Designing a minibinder against a bacterial ABC transporter ATPase

A surface that mixes greasy side chains with charged ones poses a chemical problem: a binder has to cover the nonpolar patches without stripping water from polar groups and leaving them unpaired. The site considered here, on an ABC transporter ATPase from a Crocinitomicaceae bacterium, was such a surface. All structures and binding outcomes below were computed, not measured.

Target sequence: MIFKDFLPHSRIWLFISESPIENEKQLEIQHNFSNFSNKWKSHGEKLNGVLKIAYDKLIVIGVKQQNLCGRSVDGLMRFVRELDENVQLDLLNRNRLGYLVDGTLSTFHFNQIELLAKDGRINDNTLITNNFIQTNDQELFVSLSHSPFGTAVFS

Starting binder sequence: MRAENLTREERRRARRRIRRIKASVEYLEEMLREQGGSEDNRWLIDLARDVIKFLEKLERRLE

The predicted pose of the binder on its target:
């Protein structure tokens, strides 16, 4: 469970920063999300949202409630777009993946995965970000072999 | 092991795996389109399309 206080099917979003997020900027992001979350509703009901920053590059957002309407989801996506315009982290780049080596997260565009594999920087066991994540019971990281990209590395 | 070092049988097996994964991602794309018009769905649909193109490229390299 990414968020222990939420349900297994609670909705999760993952956004990946181009660069490490400085501590002051992390506080700004948390503050801006808190303001958004206080006004965030679905069908007139207040939503309980949480934002977590991991490895100085991953923005992970969860919502406790499962009955999100399209307007509520669009509201979150608009928040992220407006946040990114301010902090300039290129958060809306869906081609960005992360991989973990010794607890350090590095990023790359997935069109570079063949090069990283050829170079030996990644292999079947390398943990990469789960960019298709949708729910709280899914893992934030998956091994390369258990992802759509694993076919770029043949063992 | 790199693609150029694969046997013919290993290439066939890899292509079958790629086709299975592609079908799964195509199914996910279809489900997202049926859910309708949120920006989140558009993002995930576009991601699915980009992954499908990537898998097609890998498949061609294994022919």

The binder had 63 residues and two helices. Its first helix lay against the target's Phe132, Pro148 and Thr151. Its second ran from the target's Trp13 and Met77, past Arg94, Phe132 and Phe110, to Phe154. A script chose edits to the binder, and each variant was built on the running best, initially this starting design, and compared with it.

With W43F and L55F in place, the binder was predicted to underperform the running best. Both edits were in the second helix. The binder's Trp43 had touched the target's Phe15, Met77, Leu92 and Arg94, and the smaller phenylalanine kept all but Phe15. Position 55 only grazed the target with either side chain, while the binder's Leu62 lost the target's Phe154. The cost could not be assigned to either edit, and both were dropped.

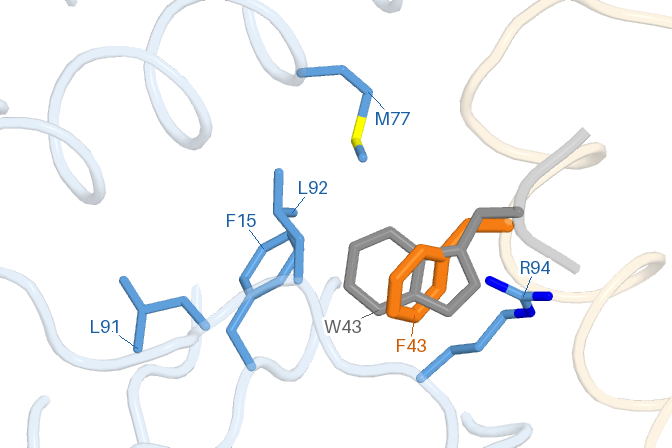
W43F is shown near the target's Phe15, Met77, Leu92 and Arg94, with the old side chain gray, the new one orange and target residues blue. Only one of the repeated predictions is pictured each time, with dashes for its possible hydrogen bonds; the text counts only contacts that most of the models share.

When G37R, W43Q and L47W were made, predicted binding fell sharply. The model could not place this variant reliably, so there were no new contacts to read. The binder's Gly37, in the loop between the helices, had made no steady contact, but Leu47 had nestled against the target's Arg94, Asn131 and Phe132. Crowding that spot, losing the ring at 43 or stiffening the loop could each have hurt.

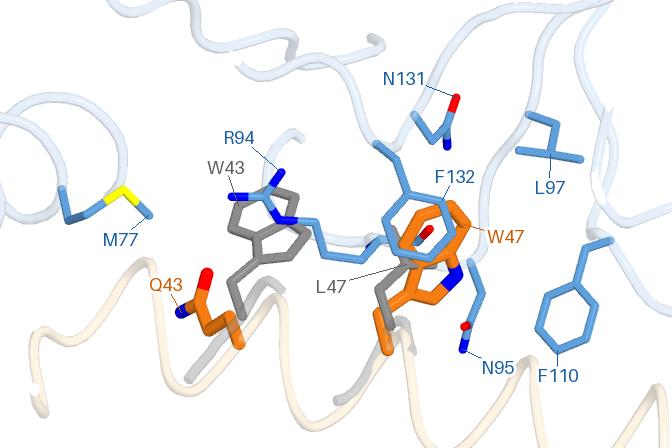
L47W and W43Q are shown with the target's Met77, Arg94, Phe110, Asn131 and Phe132.

For I18V, L28K and D40S, the affinity prediction was an improvement over the running best. In the binder's first helix, Val18 still touched the target's Thr151, and Lys28 still lay against Phe132, as lysine's hydrocarbon stem allows. Near the start of the second helix, Asp40 had formed a salt bridge with the target's Arg11, hydrogen-bonded to Trp13 and touched Val73. Ser40 hydrogen-bonded to both Arg11 and Trp13 and touched Met77. New hydrogen bonds also joined the binder's Gln35 to the target's Gln134, and its Trp43 to the backbone of the target's Leu92. A small hydroxyl may have let this end settle closer, though no edit was isolated. This variant became the running best.

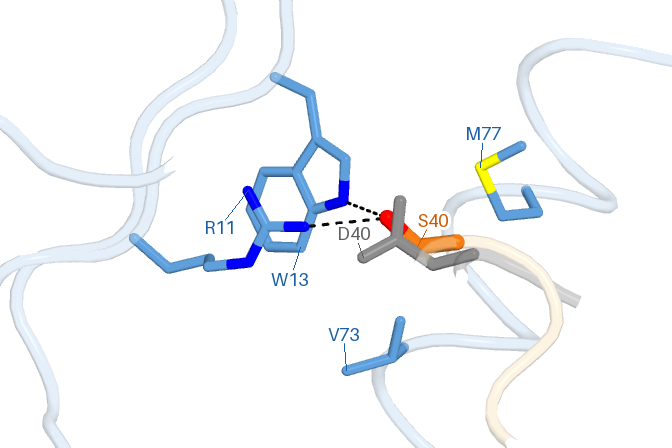
D40S is shown with the target's Arg11, Trp13, Val73 and Met77.

Carrying Q35V and D46Q, the binder was expected to bind less well than the running best. Valine, in the first helix, could not replace the hydrogen bond from the binder's Gln35 to the target's Gln134. Gln46, in the second, leaned on the target's Arg94 as aspartate had. The lost bond was the more visible cause, although removing a negative charge beside arginine might also have mattered.

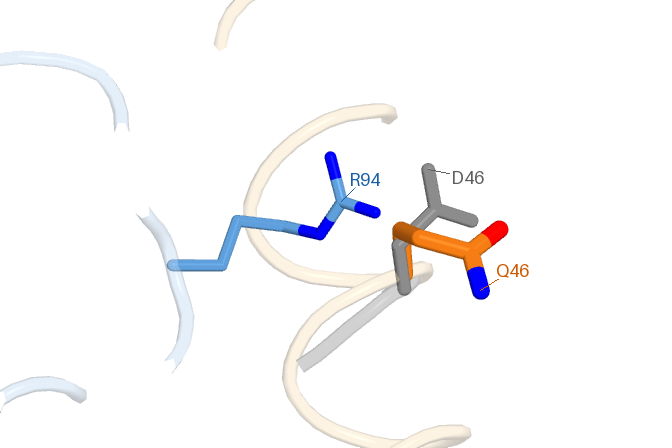
D46Q is shown beside the target's Arg94.

Making R17K, E39A and W43Y left predicted binding about where it was. The binder's Arg17, in the first helix, had touched the target's Thr151 and hydrogen-bonded to the backbone of Ser145, and lysine kept neither contact. Ala39, at the start of the second helix, gave up a salt bridge with the target's Arg81 but removed a negative charge beside Asp74, while keeping its backbone hydrogen bond to that residue. Tyr43 covered the target's Met77, Leu92 and Arg94. Gains and losses may have cancelled, and the running best stayed.

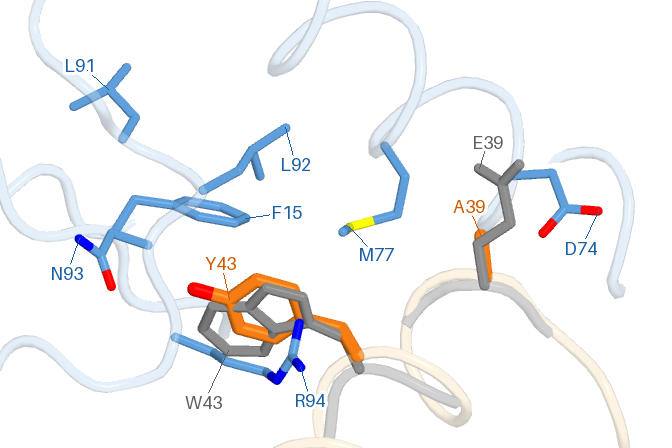
W43Y and E39A are shown with the target's Asp74, Met77, Leu92 and Arg94.

For R2Y and S40E, the prediction was a steep decline from the running best. Tyr2, in the binder's N-terminal loop, traded a hydrogen bond to the target's Ser155 for contacts with Ala117 and Lys118. Glu40 formed a salt bridge with the target's Arg11 and kept the bond to Trp13. Yet the binder's Gln35 and Ser38 lost their partners, and its Ile21 left the target's Thr151. The longer side chain at 40 may have propped the surfaces apart, a reminder to look beyond the edited residue.

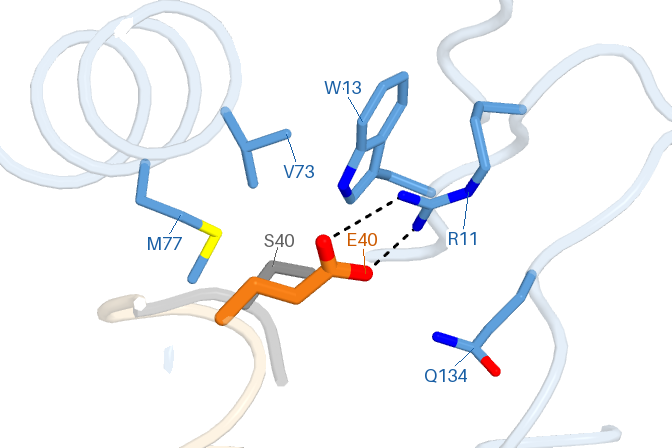
S40E is shown with the target's Arg11, Trp13, Val73, Met77 and Gln134.

With S38H, E39M and S40Y in place, the binder fell short of the running best in the prediction. Its His38, in the connecting loop, touched the target's Gly70 as well as Val73, and Met39 gave up the salt bridge with Arg81. Tyr40 rested against the target's Trp13, Phe15 and Met77 but lost serine's hydrogen bonds. Added bulk apparently did not repay the missing polar contacts.

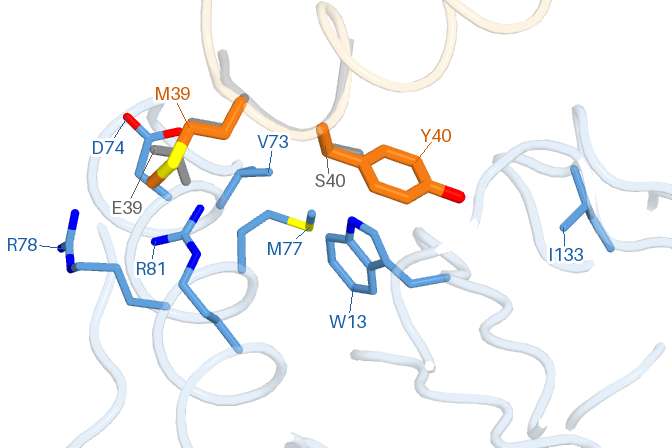
S40Y and E39M are shown with the target's Trp13, Asp74, Met77 and Arg81.

When L47I and A48V were made in the second helix, predicted binding barely moved. The binder's Ile47 kept the target's Arg94 and Phe132 but not Asn131, and Val48 touched Phe132 as alanine had. The binder's Lys28 slipped off that ring, and its Asp50 lost a hydrogen bond to the target's Asn95. The patch seemed to tolerate modest changes of aliphatic shape, but these edits were not kept.

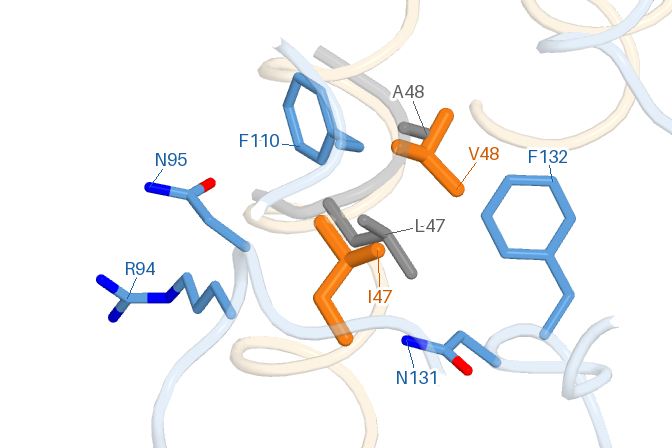
L47I and A48V are shown with the target's Arg94, Asn131 and Phe132.

For A3I, E39A and W43F, predicted affinity rose above that of the running best. The binder's Ala3, in the N-terminal loop, had no steady partner, whereas Ile3 reached the target's Phe154 as the binder's Met1 and Ala14 ceased to lean on it. Ala39 again removed the charge beside the target's Asp74, and Phe43 covered Met77, Leu92 and Arg94. Because W43F had also appeared in a weaker variant and E39A in a neutral one, the new hydrophobic contact was a plausible but unproven contributor. All three edits were carried forward.

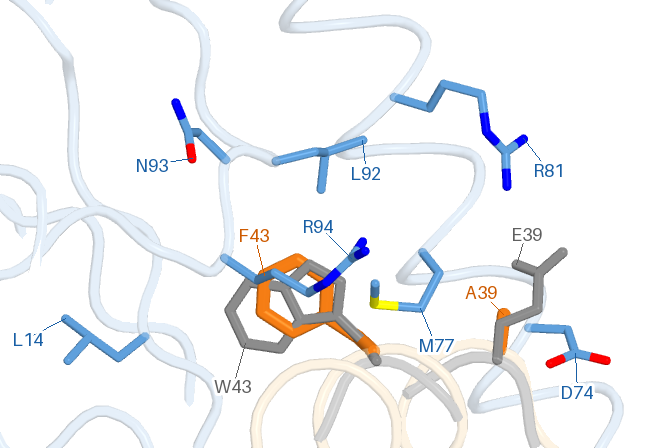
W43F and E39A are shown with the target's Asp74, Met77, Arg81, Leu92 and Arg94.

Given R2D, R17Y and A39Y, the binder was predicted to do far worse than the running best. Its Asp2 removed a positive charge near the target's Lys118 but only brushed Ser155, and Tyr39 added contact with Asp74. The binder's Arg17 had been donating hydrogen bonds to the target's backbone at Ser145 and Gly150, which tyrosine abandoned for contact with Phe154. That loss may have contributed, but the earlier neutral variant containing R17K argued against its being the whole explanation.

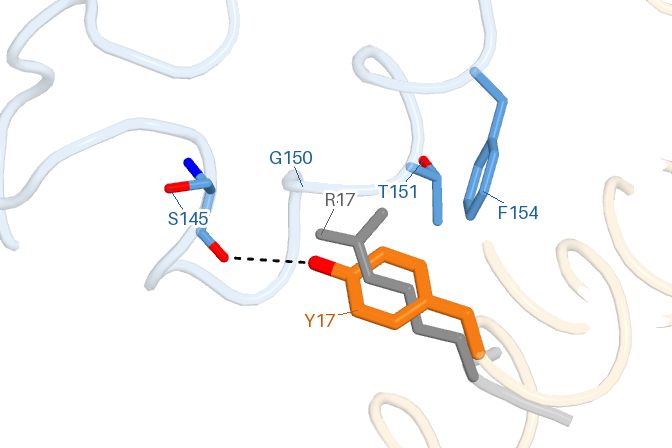
R17Y is shown with the target's Ser145, Gly150, Thr151 and Phe154.

Introducing K28R, L44M and D50L lowered predicted binding greatly. The binder's Arg28 stayed against the target's Phe132, and position 44 shifted from Gln134 to that same ring. Midway along the second helix, Asp50 had formed a salt bridge with the target's Arg94 and a hydrogen bond with Asn95. Leucine touched Arg94 and Phe110 but could make neither bond, and the binder's Leu47 and Val51 also lost contacts. This suggested that the aspartate helped seat the surrounding helix.

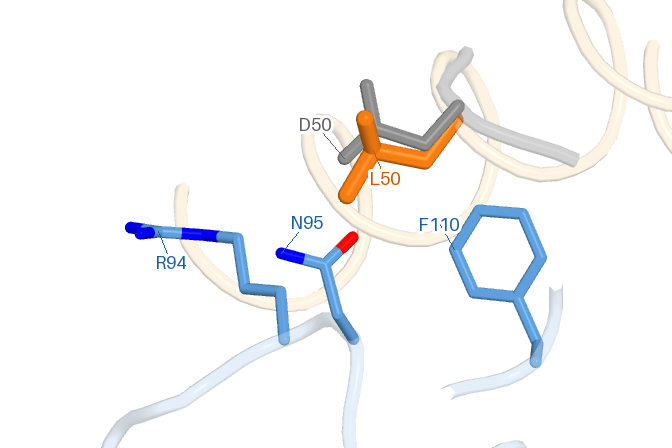
D50L is shown with the target's Arg94, Asn95 and Phe110.

For R17F, D50E and L55A, the computed affinity dropped far below the running best. The binder's Phe17 touched the target's Thr151 and Phe154 without arginine's hydrogen bonds, and Ala55 lost an already faint contact. Glu50 kept the negative charge, yet it bonded to neither the target's Arg94 nor Asn95. Length as well as charge therefore seemed to matter at 50, though the other edits could share the blame.

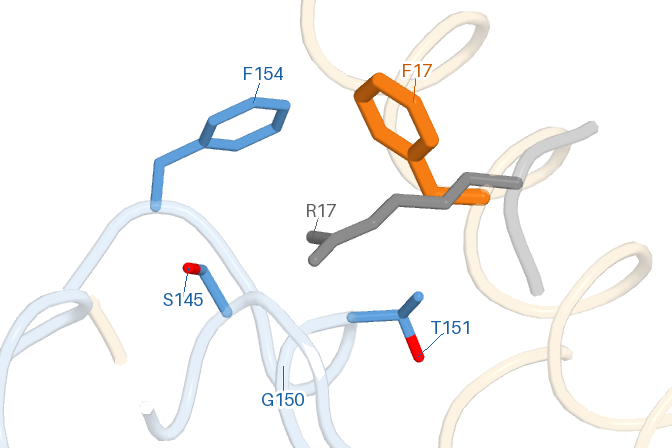
R17F is shown with the target's Ser145, Gly150, Thr151 and Phe154.

With S24E and D46G in place, the binder was predicted to outperform the running best. Position 24, in its first helix, had no steady target contact before or after, and Gly46 hardly reached the target's Arg94, which aspartate had touched. Meanwhile the binder's Leu47 gained the target's Phe110, and its Leu55 settled against Thr151. Removing a side chain may have let the helix sit closer, but glycine usually destabilizes helices, and the edited residues' own contacts did not explain the gain. This became the running best.

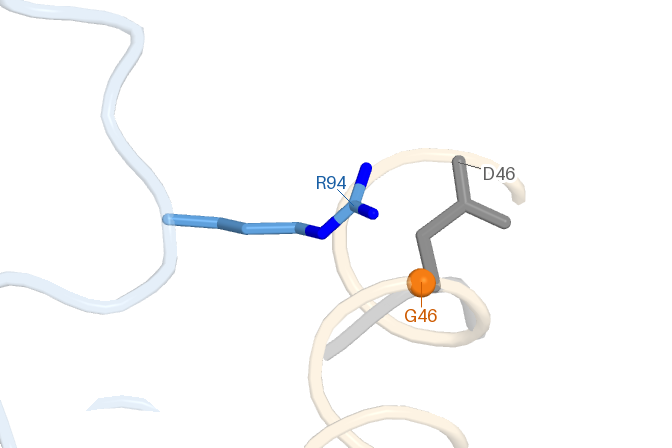
D46G is shown beside the target's Arg94.

When I3R and F43R were made, predicted binding went down. The binder's Arg3 hydrogen-bonded to the target's backbone at Thr151 and Ala152 but left Phe154, as did the binder's Met1 and Leu6. Arg43 touched only the target's Phe15, giving up Met77, Leu92 and Arg94. Both edits put a charge where there had been nonpolar contact, which probably accounted for the decline.

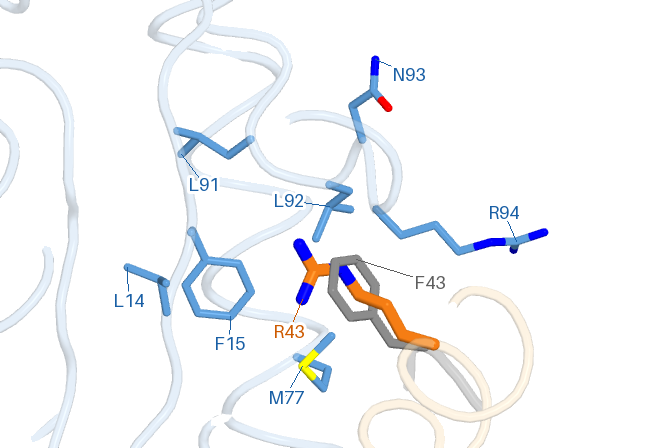
F43R is shown with the target's Phe15, Met77, Leu92 and Arg94.

For I21Q and D50Y, predicted affinity was far below that of the running best. In the binder's first helix, Gln21 kept the target's Pro148 but lost Thr151. Tyr50 lay against the target's Arg94 and Phe110 without aspartate's salt bridge or hydrogen bond, and the binder's Leu47 and Val51 both lost the target's Phe110. The pattern resembled that of D50L, again suggesting that bulk could not replace a well-placed carboxylate.

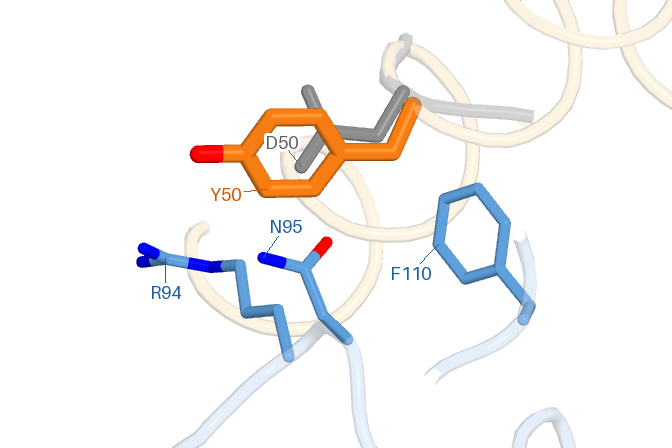
D50Y is shown with the target's Arg94, Asn95 and Phe110.

With K28A, A39G and L47Q, the binder was predicted to fall far behind the running best, and the model found no trustworthy arrangement for the complex. The binder's Lys28 and Leu47 had both covered the target's Phe132, so shortening one and making the other polar may have undermined that patch. Gly39 might also have loosened the start of the second helix. Without a reliable structure, these remained guesses.

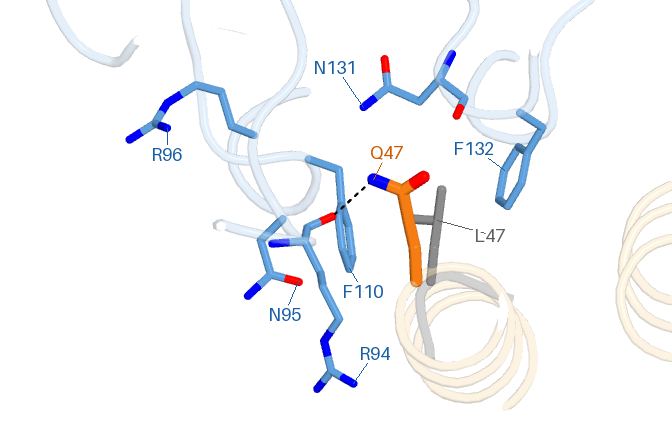
L47Q is shown with the target's Arg94, Phe110, Asn131 and Phe132.

The best design overall carried A3I, I18V, S24E, L28K, E39A, D40S, W43F and D46G. It was predicted to bind far better than the start, with a confidently modelled interface.

Final binder sequence: MRIENLTREERRRARRRVRRIKAEVEYKEEMLREQGGSASNRFLIGLARDVIKFLEKLERRLE

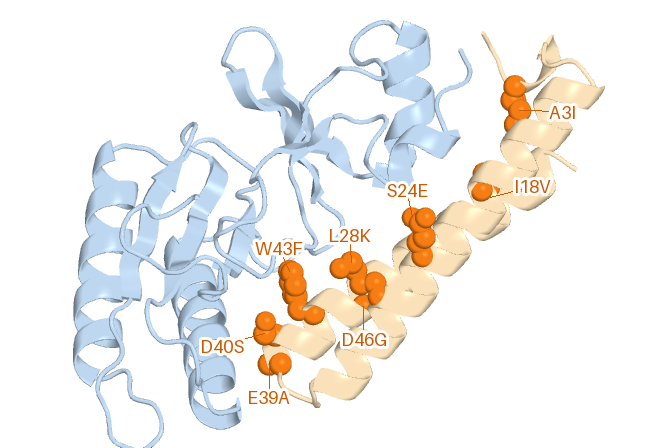
The whole final complex is shown with the target pale blue, the binder pale orange and the side chains that differ from the start as orange spheres.

The predictions favored a binder whose second helix laid a nonpolar stripe along this target, although edits always came in groups and single positions are therefore less certain. The stripe had an aromatic ring at binder position 43 against the target's Met77, Leu92 and Arg94, and leucine or isoleucine at 47 against Phe132. The binder's Val51, Phe54 and Leu58, never varied, continued it across the target's Phe110 and Ala152. Hydrophobic side chains at binder positions 3 and 21 suited the target's Phe154 and Pro148, respectively.

The favored polar residues on the binder were Asp50 for the target's Arg94 and Asn95, Ser40 for Arg11 and Trp13, Gln35 for Gln134, and Arg17 for the backbone at Ser145 and Gly150. Alanine at 39 and glycine at 46 showed that small side chains could be enough nearby. The predictions counselled against replacing Asp50, even with glutamate, and against long or bulky side chains at 40, rings at 17, glutamine or arginine at 43, and tryptophan or glutamine at 47.